Q: The target is small ribosomal subunit protein bS6 from Flavobacteriales: MSHYESMFILNPALSEPQVKDAIKKYEDFLKSKGCNIVDVENWGLKKLAYKIQNKLSGFYALIDFEFDGSYENIINLYETELKRDERVMRYLNVSLDKDANAWAVKRRNKLKKEKL

The starting antibody Fv, numbered sequentially along each chain, is: VH: DVQLQESGPSLVKPSQTLSLTCSVTGDVSSIYALSWIRKFPGNRLEYMGYVTRSGKTYYNPSLKSRISITRDTSKNQYYLDLNSVTTEDTATYYCANFALQYWGQGTLVTVSA VL: DIVLTQSPATLSVTPGNSVSLSCRASQSVLSAVHWYQQKSHESPRLLIKAASTLMSGIPSRFSGSGSGTDFTLSINSVETEDFGMYFCQQYYSRLSTFGGGTKLEIK

In silico complex, binder last:
């Protein structure tokens, strides 16, 4: 099984319903490819450490998913969809193993605390 | 690659708590979330819930007031507690990975006075 | 809750003949359906993922099709080792549900 953490940052001009629609698009895309969605997190609007597309904030979302089979083909397709979506300012997809999982959990907890 | 095995009592009295352990061996790092499933007499399967590696839980609403799924990452063990059992909770209980590809052998739990 | 209805409940077949098993969802689940085989005293075995993708090690006589609400598992030229229970599962919601099963038995 391949396990990925997908984090993406959406345009801060989106409404809350538009943010939910964007997250649902990618959740449904991954499900349609046979991925199992382990967790979906909407972290809300956060300040950026640096400007992205001349913005100082963005909506953070995380999709934690896994799949069996050729992960390169699925990840390539998913990244193509993310790149083409004008709502998505940035994304980072990380393959997890036991060491990367610990890093990913620590990073998620840090970002959650910054929201507060 | 990864092995899952359920353990616990095979007989529980009504009104007691059913407690089971799932032990994970082999490629334990491949388990990112662990599921509990049960099969009733008559071959009906019910997904009970899961726990993620970070400890977040998701429960079947039909069981929400009675179920607890926990884990001990240092022991590679996962636990199922089902409170206030009745004879209708008699089933074979399985643990499985989140994708439901790797299943334990199952353990039959009978609830009887 | 997403209800999966499997039909028929029991399917009697002579080895060598082909069969189709139906799974209908109470709402669209896209292609987020898995198919399992379970023989007596065994754990469920994943046959087909994502409606149509055959799992490694599963004979090519098994195939899956469908999307939305209607899904089919097909077995071309049933063999004696194919008899047992078959379940569909939706994973569109994080809390999965299973169909009631179809028993495939020798005619």
């Amino acid at each position: 099984m391949s396990h990925y953490e997908s984090m993406f940052i959406l345009n801060p001009a989106l409404s809350e319903p538009q943010v939910k629609d964007a997250i649902k698009k990618y959740e449904d895309f991954l499900k349609s490819k046979g991925c199992n969605i382990v967790d979906v997190e909407n972290w809300g609007l956060k300040k950026l450490a640096y400007k992205i597309q001349n913005k100082l904030s963005g909506f953070y979302a995380l999709i934690d998913f896994e799949f069996d089979g050729s992960y390169e083909n699925i990840i390539n397709l998913y990244e193509t969809e993310l790149k083409r979506d004008e709502r998505v300012m940035r994304y980072l997809n990380v393959s997890l193993d036991k060491d990367a999982n610990a890093w990913a959990v620590k990073r998620r907890n840090k970002l959650k605390k910054e929201k507060l | 690659d990864v092995q899952l095995q359920e353990s616990g009592p095979s007989l529980v009295k009504p009104s007691q708590t059913l407690s089971l352990t799932c032990s994970v061996t082999g490629d334990v790092s491949s388990i990112y979330a662990l599921s509990w499933i049960r099969k009733f007499p008559g071959n009906r399967l019910e997904y009970m819930g899961y726990v993620t590696r970070s400890g977040k839980t998701y429960y079947n609403p039909s069981l929400k007031s009675r179920i607890s799924i926990t884990r001990d990452t240092s022991k590679n063990q996962y636990y199922l507690d089902l409170n206030s059992v009745t004879t209708e909770d008699t089933a074979t209980y399985y643990c499985a990975n989140f994708a439901l590809q790797y299943w334990g052998q199952g353990t039959l739990v009978t609830v009887s006075a | 809750d997403i209800v999966l209805t499997q039909s028929p409940a029991t399917l009697s077949v002579t080895p060598g003949n082909s069969v189709s098993l139906s799974c209908r969802a109470s709402q669209s689940v896209l292609s987020a359906v898995h198919w399992y085989q379970q023989k007596s005293h065994e754990s469920p075995r994943l046959l087909i993922k994502a409606a149509s993708t055959l799992m490694s090690g599963i004979p090519s006589r098994f195939s899956g099709s469908g999307s939305g609400t209607d899904f089919t598992l097909s077995i071309n030229s049933v063999e004696t080792e194919d008899f047992g229970m078959y379940f569909c599962q939706q994973y569109y919601s994080r809390l999965s549900t299973f169909g009631g099963g179809t028993k495939l038995e020798i005619k």

Where do they meet?

A: The heavy chain covers the target's strand residues Asn36 to Asp39 and Glu66, while the light chain meets the helix around Lys31. All structures and outcomes here are computed predictions, not measurements.

Q: What does histidine in place of heavy-chain Phe98 do?

A: It scores above the start and becomes the incumbent, the design to build on. Phenylalanine lies against target Asn36, Ile37, Val38 and Glu66. Histidine keeps the Val38 contact and hydrogen-bonds to Ile37's backbone, suggesting that this strand prefers a polar ring.

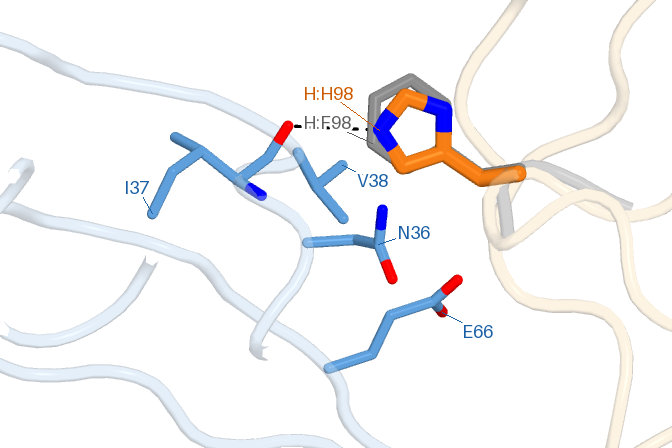
Histidine (orange) replaces heavy-chain Phe98 (gray), with target Asn36, Ile37, Val38 and Glu66 in blue. Here and below, any dashes link polar atoms that lie close in one sampled model; only those that persist from model to model count as bonds in the text.

Q: And leucine in place of light-chain Tyr91?

A: This variant scores far below the incumbent. Tyrosine rests on target Lys31 and Gly34 and hydrogen-bonds to Lys31's backbone. Leucine, shorter and without a hydroxyl, only grazes Asn36.

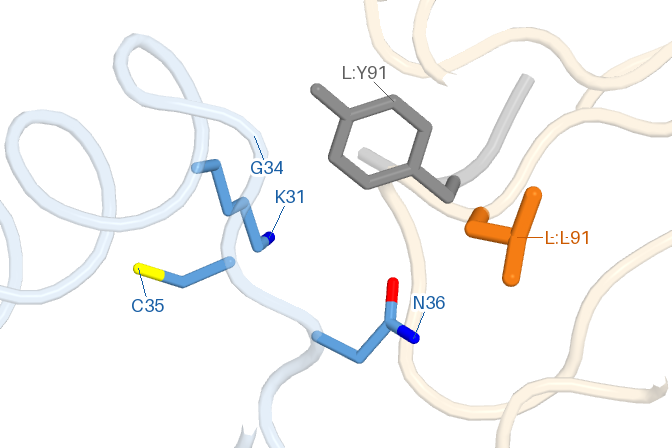
Leucine replaces light-chain Tyr91 near target Lys31, Gly34 and Asn36.

Q: What about threonine in place of heavy-chain Ala99, with lysine in place of heavy-chain Gln101?

A: Predicted binding hardly changes, so the incumbent stays. Threonine sits closer against target Met1 and Asn36, and lysine forms a salt bridge with Asp68, without evident benefit.

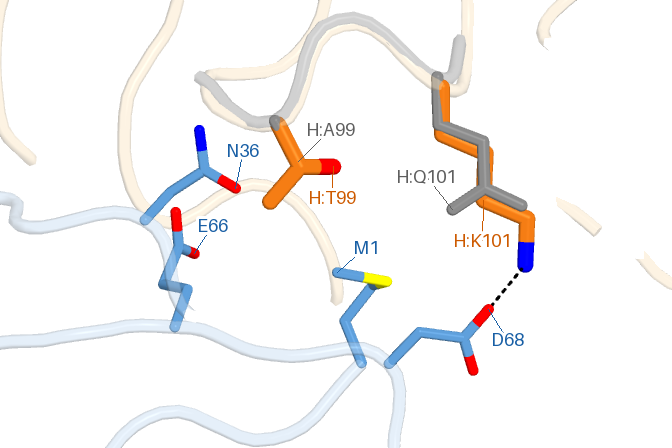
Threonine and lysine replace heavy-chain Ala99 and Gln101 near target Met1, Asn36 and Asp68.

Q: Alanine in place of heavy-chain Tyr32, with arginine in place of light-chain Met55?

A: The pair is predicted to stabilize the complex, and both are kept. Alanine still touches target His3 but gives up Asn101, which heavy-chain Arg53 now meets. Methionine brushes target Asp68, whereas its replacement has no steady partner. These contacts leave the gain unexplained.

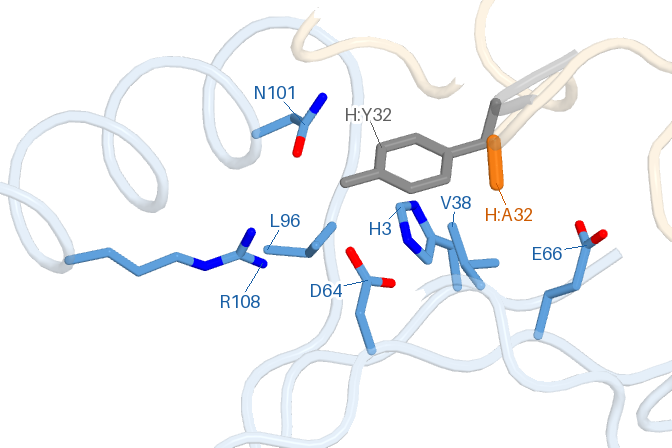
Alanine replaces heavy-chain Tyr32 near target His3, Glu66 and Asn101.

Q: Tyrosine in place of heavy-chain Gln101, with tryptophan in place of light-chain Ala32?

A: Binding is much less likely, by the model. Tyrosine contacts target Met1 and Asp68 but loses glutamine's hydrogen bond to Asp68. Tryptophan presses on target Lys31 and Ser32, while light-chain Tyr92 loses its Lys24 bond and Lys31 packing. Crowding at the helix is plausible, though either mutation could be responsible.

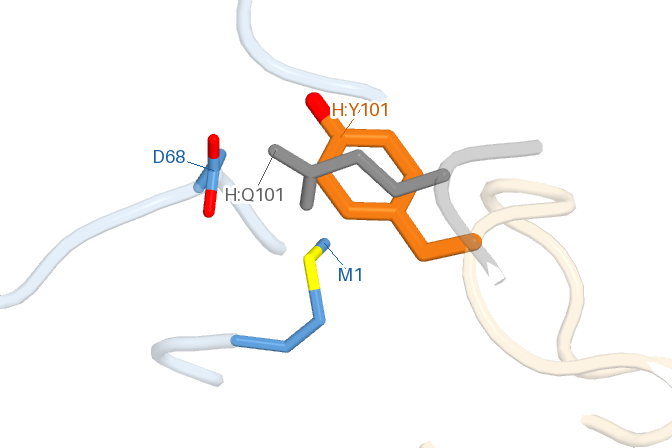
Tyrosine replaces heavy-chain Gln101 near target Met1 and Asp68.

Q: How does phenylalanine in place of heavy-chain Tyr58 fare?

A: It scores below the incumbent. Removing only the hydroxyl removes a hydrogen bond to target Asp39, and the bare ring finds no lasting contact, so that bond probably matters.

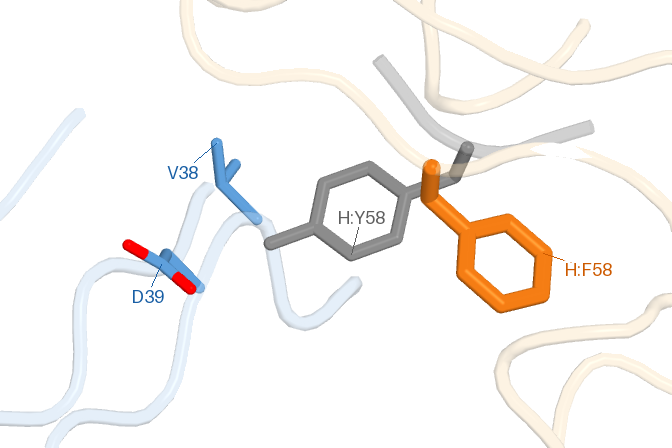
Phenylalanine replaces heavy-chain Tyr58 near target Val38 and Asp39.

Q: Isoleucine in place of heavy-chain Tyr50, with glutamine in place of light-chain Leu54?

A: Together they are predicted to destabilize the complex. Isoleucine cannot make tyrosine's hydrogen bond to the target's Val38 backbone, and heavy-chain Tyr58 also lets go of Asp39. Glutamine loses only a glancing contact with target Tyr71, so the heavy-chain mutation seems the likelier cause.

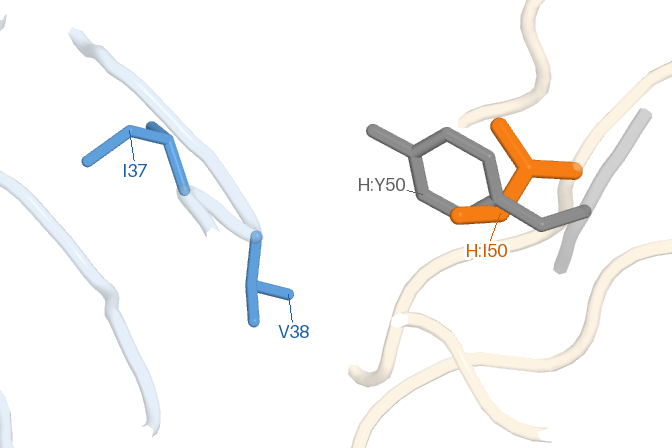
Isoleucine replaces heavy-chain Tyr50 near target Ile37 and Val38.

Q: Proline in place of heavy-chain Ser30, with glycine in place of heavy-chain Gln101?

A: This variant is more likely to bind, by the model, and becomes the incumbent. Serine skims target Met1 and Glu66, whereas proline settles on Asp97. Glycine forfeits the hydrogen bond to target Asp68, but heavy-chain Val2 and Ile31 now reach Met1, and the heavy-chain Ala32 backbone bonds to Glu66. Proline restricts a backbone and glycine frees it, so either may help reseat the loops.

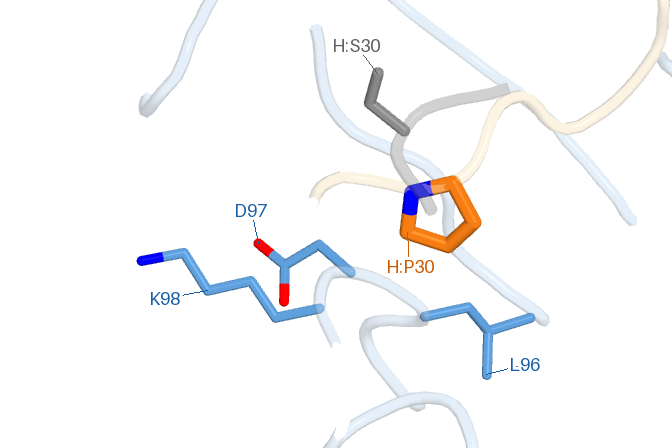
Proline replaces heavy-chain Ser30 near target Asp97, with the old binder laid onto the new pose.

Q: Arginine in place of heavy-chain Ser29, with histidine in place of heavy-chain Asn97?

A: The result scores below the incumbent. Arginine bonds to the backbone of target Met1, which serine only grazes. Histidine keeps asparagine's Met1 contact but drops its hydrogen bond to Glu66, and heavy-chain Ala32 loses its Glu66 bond too. Depriving that carboxylate of partners may be the cost.

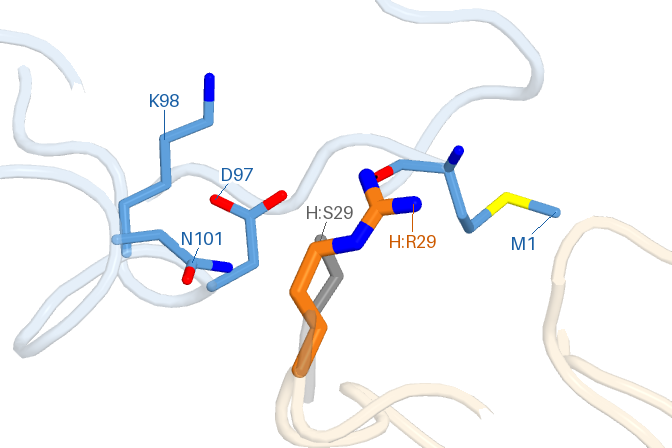
Arginine replaces heavy-chain Ser29 near target Met1, Asp97 and Lys98.

Q: Glutamine in place of heavy-chain Gly101, with methionine in place of light-chain Leu30?

A: By the model, this variant is less likely to bind. Glutamine regains its hydrogen bond to target Asp68, and methionine lies on Asp28 as leucine does. The contacts offer no clear reason, and neither mutation is tested alone.

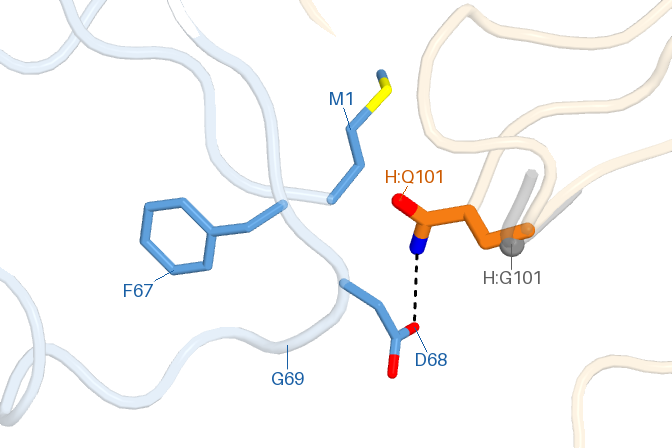
Glutamine replaces heavy-chain Gly101 near target Met1 and Asp68.

Q: Phenylalanine in place of heavy-chain Thr52, with arginine in place of heavy-chain Tyr102?

A: The prediction is a less stable complex. Phenylalanine extends threonine's contact with target Val38 to Asp39, while arginine, like tyrosine, scarcely reaches the target. A nonpolar ring may be a poor neighbor for the charged Asp39.

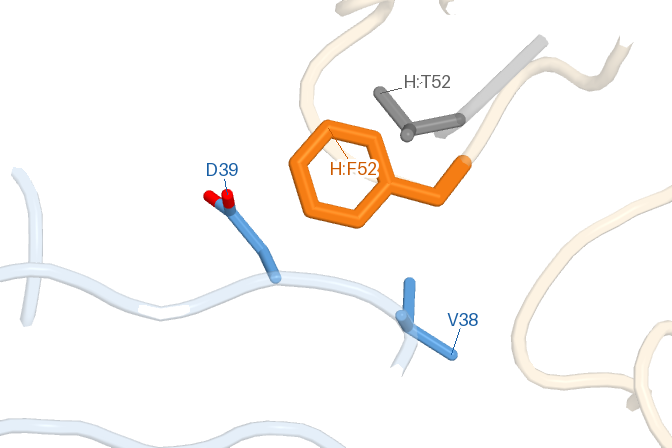
Phenylalanine replaces heavy-chain Thr52 near target Val38 and Asp39.

Q: What happens with tyrosine in place of light-chain Arg55?

A: It scores below the incumbent, in which arginine now forms a salt bridge with target Asp68. Tyrosine touches Asp68 without pairing its charge, and light-chain Leu46 loses contact there. Positive charge appears useful at this position.

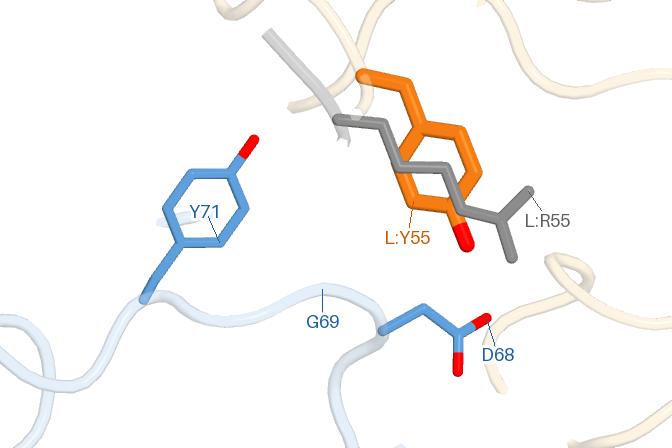
Tyrosine replaces light-chain Arg55 near target Asp68 and Tyr71.

Q: Tyrosine in place of heavy-chain Ala33, with isoleucine in place of heavy-chain Tyr102?

A: These are predicted to destabilize the complex greatly. The new tyrosine reaches further than alanine and bonds to target Asn36, but heavy-chain Tyr50 and Tyr58 lose their bonds to Val38 and Asp39. Isoleucine gives up only faint contacts, so the bulk at position 33 may be dislodging more valuable interactions.

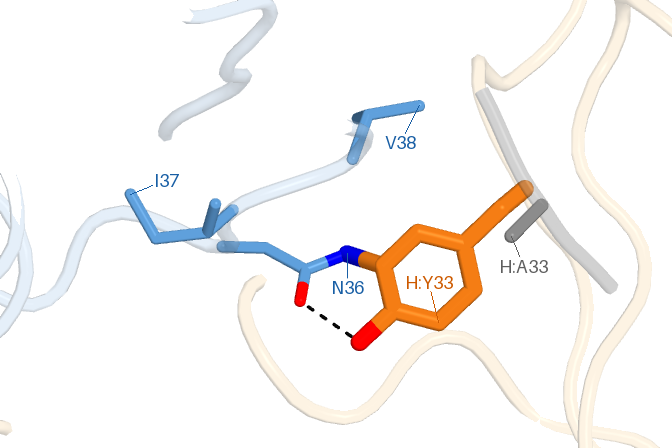
Tyrosine replaces heavy-chain Ala33 near target Asn36, Ile37 and Val38.

Q: Serine in place of light-chain His34, with asparagine in place of light-chain Ala50?

A: This variant scores far below the incumbent. Histidine rests on target Gly34 and hydrogen-bonds to Asn36, while the shorter serine does neither. Asparagine improves on alanine's slight contact by bonding to target Ser32's backbone, but the heavy chain loses contacts with Met1 and Glu66, suggesting a wider shift.

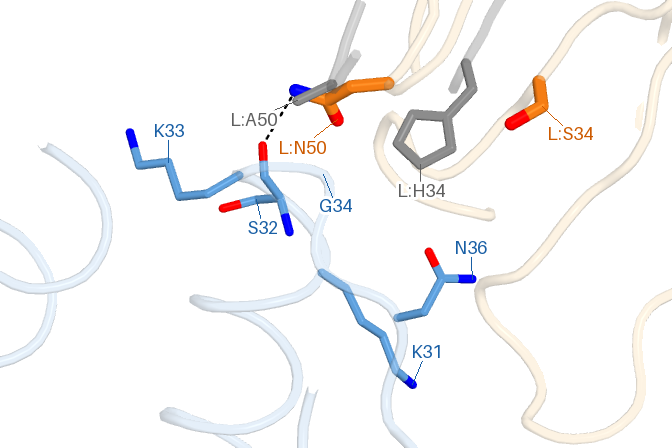
Serine and asparagine replace light-chain His34 and Ala50 near target Ser32, Gly34 and Asn36.

Q: Lysine in place of heavy-chain Arg53, with leucine in place of light-chain Lys49?

A: The variant scores about level with the incumbent, which stays. The new lysine fits against target His3 and Asn101 more closely than arginine does, while leucine loses a bond to Asp68's backbone and a salt bridge with Glu72. The effects may cancel, or both may be small.

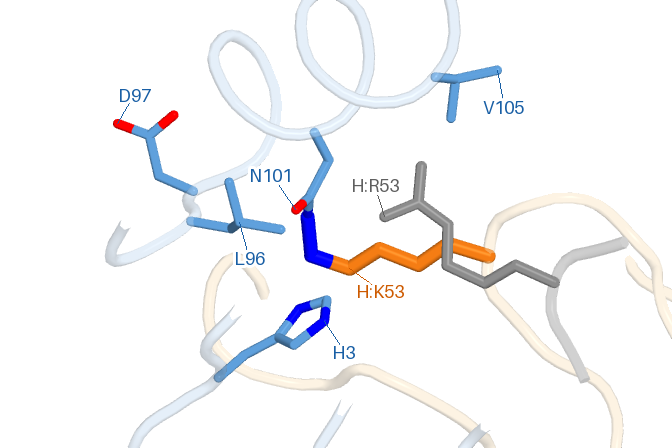
Lysine replaces heavy-chain Arg53 near target His3 and Asn101.

Q: Which design comes out best?

A: The one with heavy-chain Pro30, Ala32, His98 and Gly101 and light-chain Arg55, which scores far above the start: VH: DVQLQESGPSLVKPSQTLSLTCSVTGDVSPIAALSWIRKFPGNRLEYMGYVTRSGKTYYNPSLKSRISITRDTSKNQYYLDLNSVTTEDTATYYCANHALGYWGQGTLVTVSA VL: DIVLTQSPATLSVTPGNSVSLSCRASQSVLSAVHWYQQKSHESPRLLIKAASTLRSGIPSRFSGSGSGTDFTLSINSVETEDFGMYFCQQYYSRLSTFGGGTKLEIK

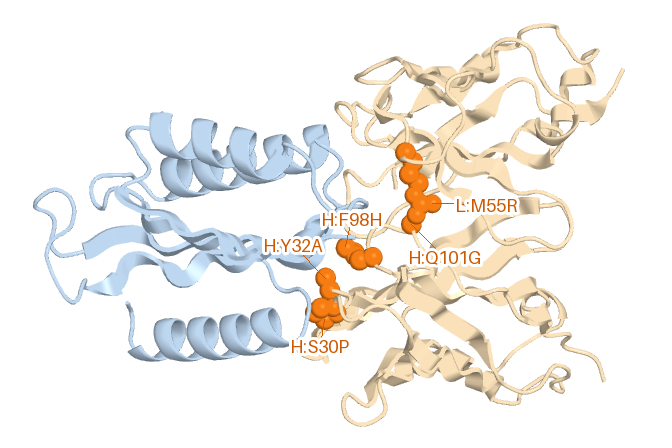
The final complex shows the target in pale blue, the binder in pale orange and the mutated side chains as orange spheres.

Q: What does this target want from a binder?

A: The predictions favor polar partners along its strands: heavy-chain His98 and Tyr50 for the backbone of Ile37 and Val38, the heavy-chain Tyr58 hydroxyl for Asp39, and probably light-chain His34 for Asn36 and heavy-chain Asn97 for Glu66. They also favor light-chain Tyr91 against target Lys31 and a positive light-chain Arg55 beside Asp68. Heavy-chain Pro30 and the small Ala32 and Gly101 appear to suit the site, though each arrives with another mutation.

They argue against removing those tyrosine hydroxyls and, less certainly, against large rings at heavy-chain positions 33 and 52 or light-chain position 32. An added contact seems to be worth little if it breaks the hydrogen bonds already there.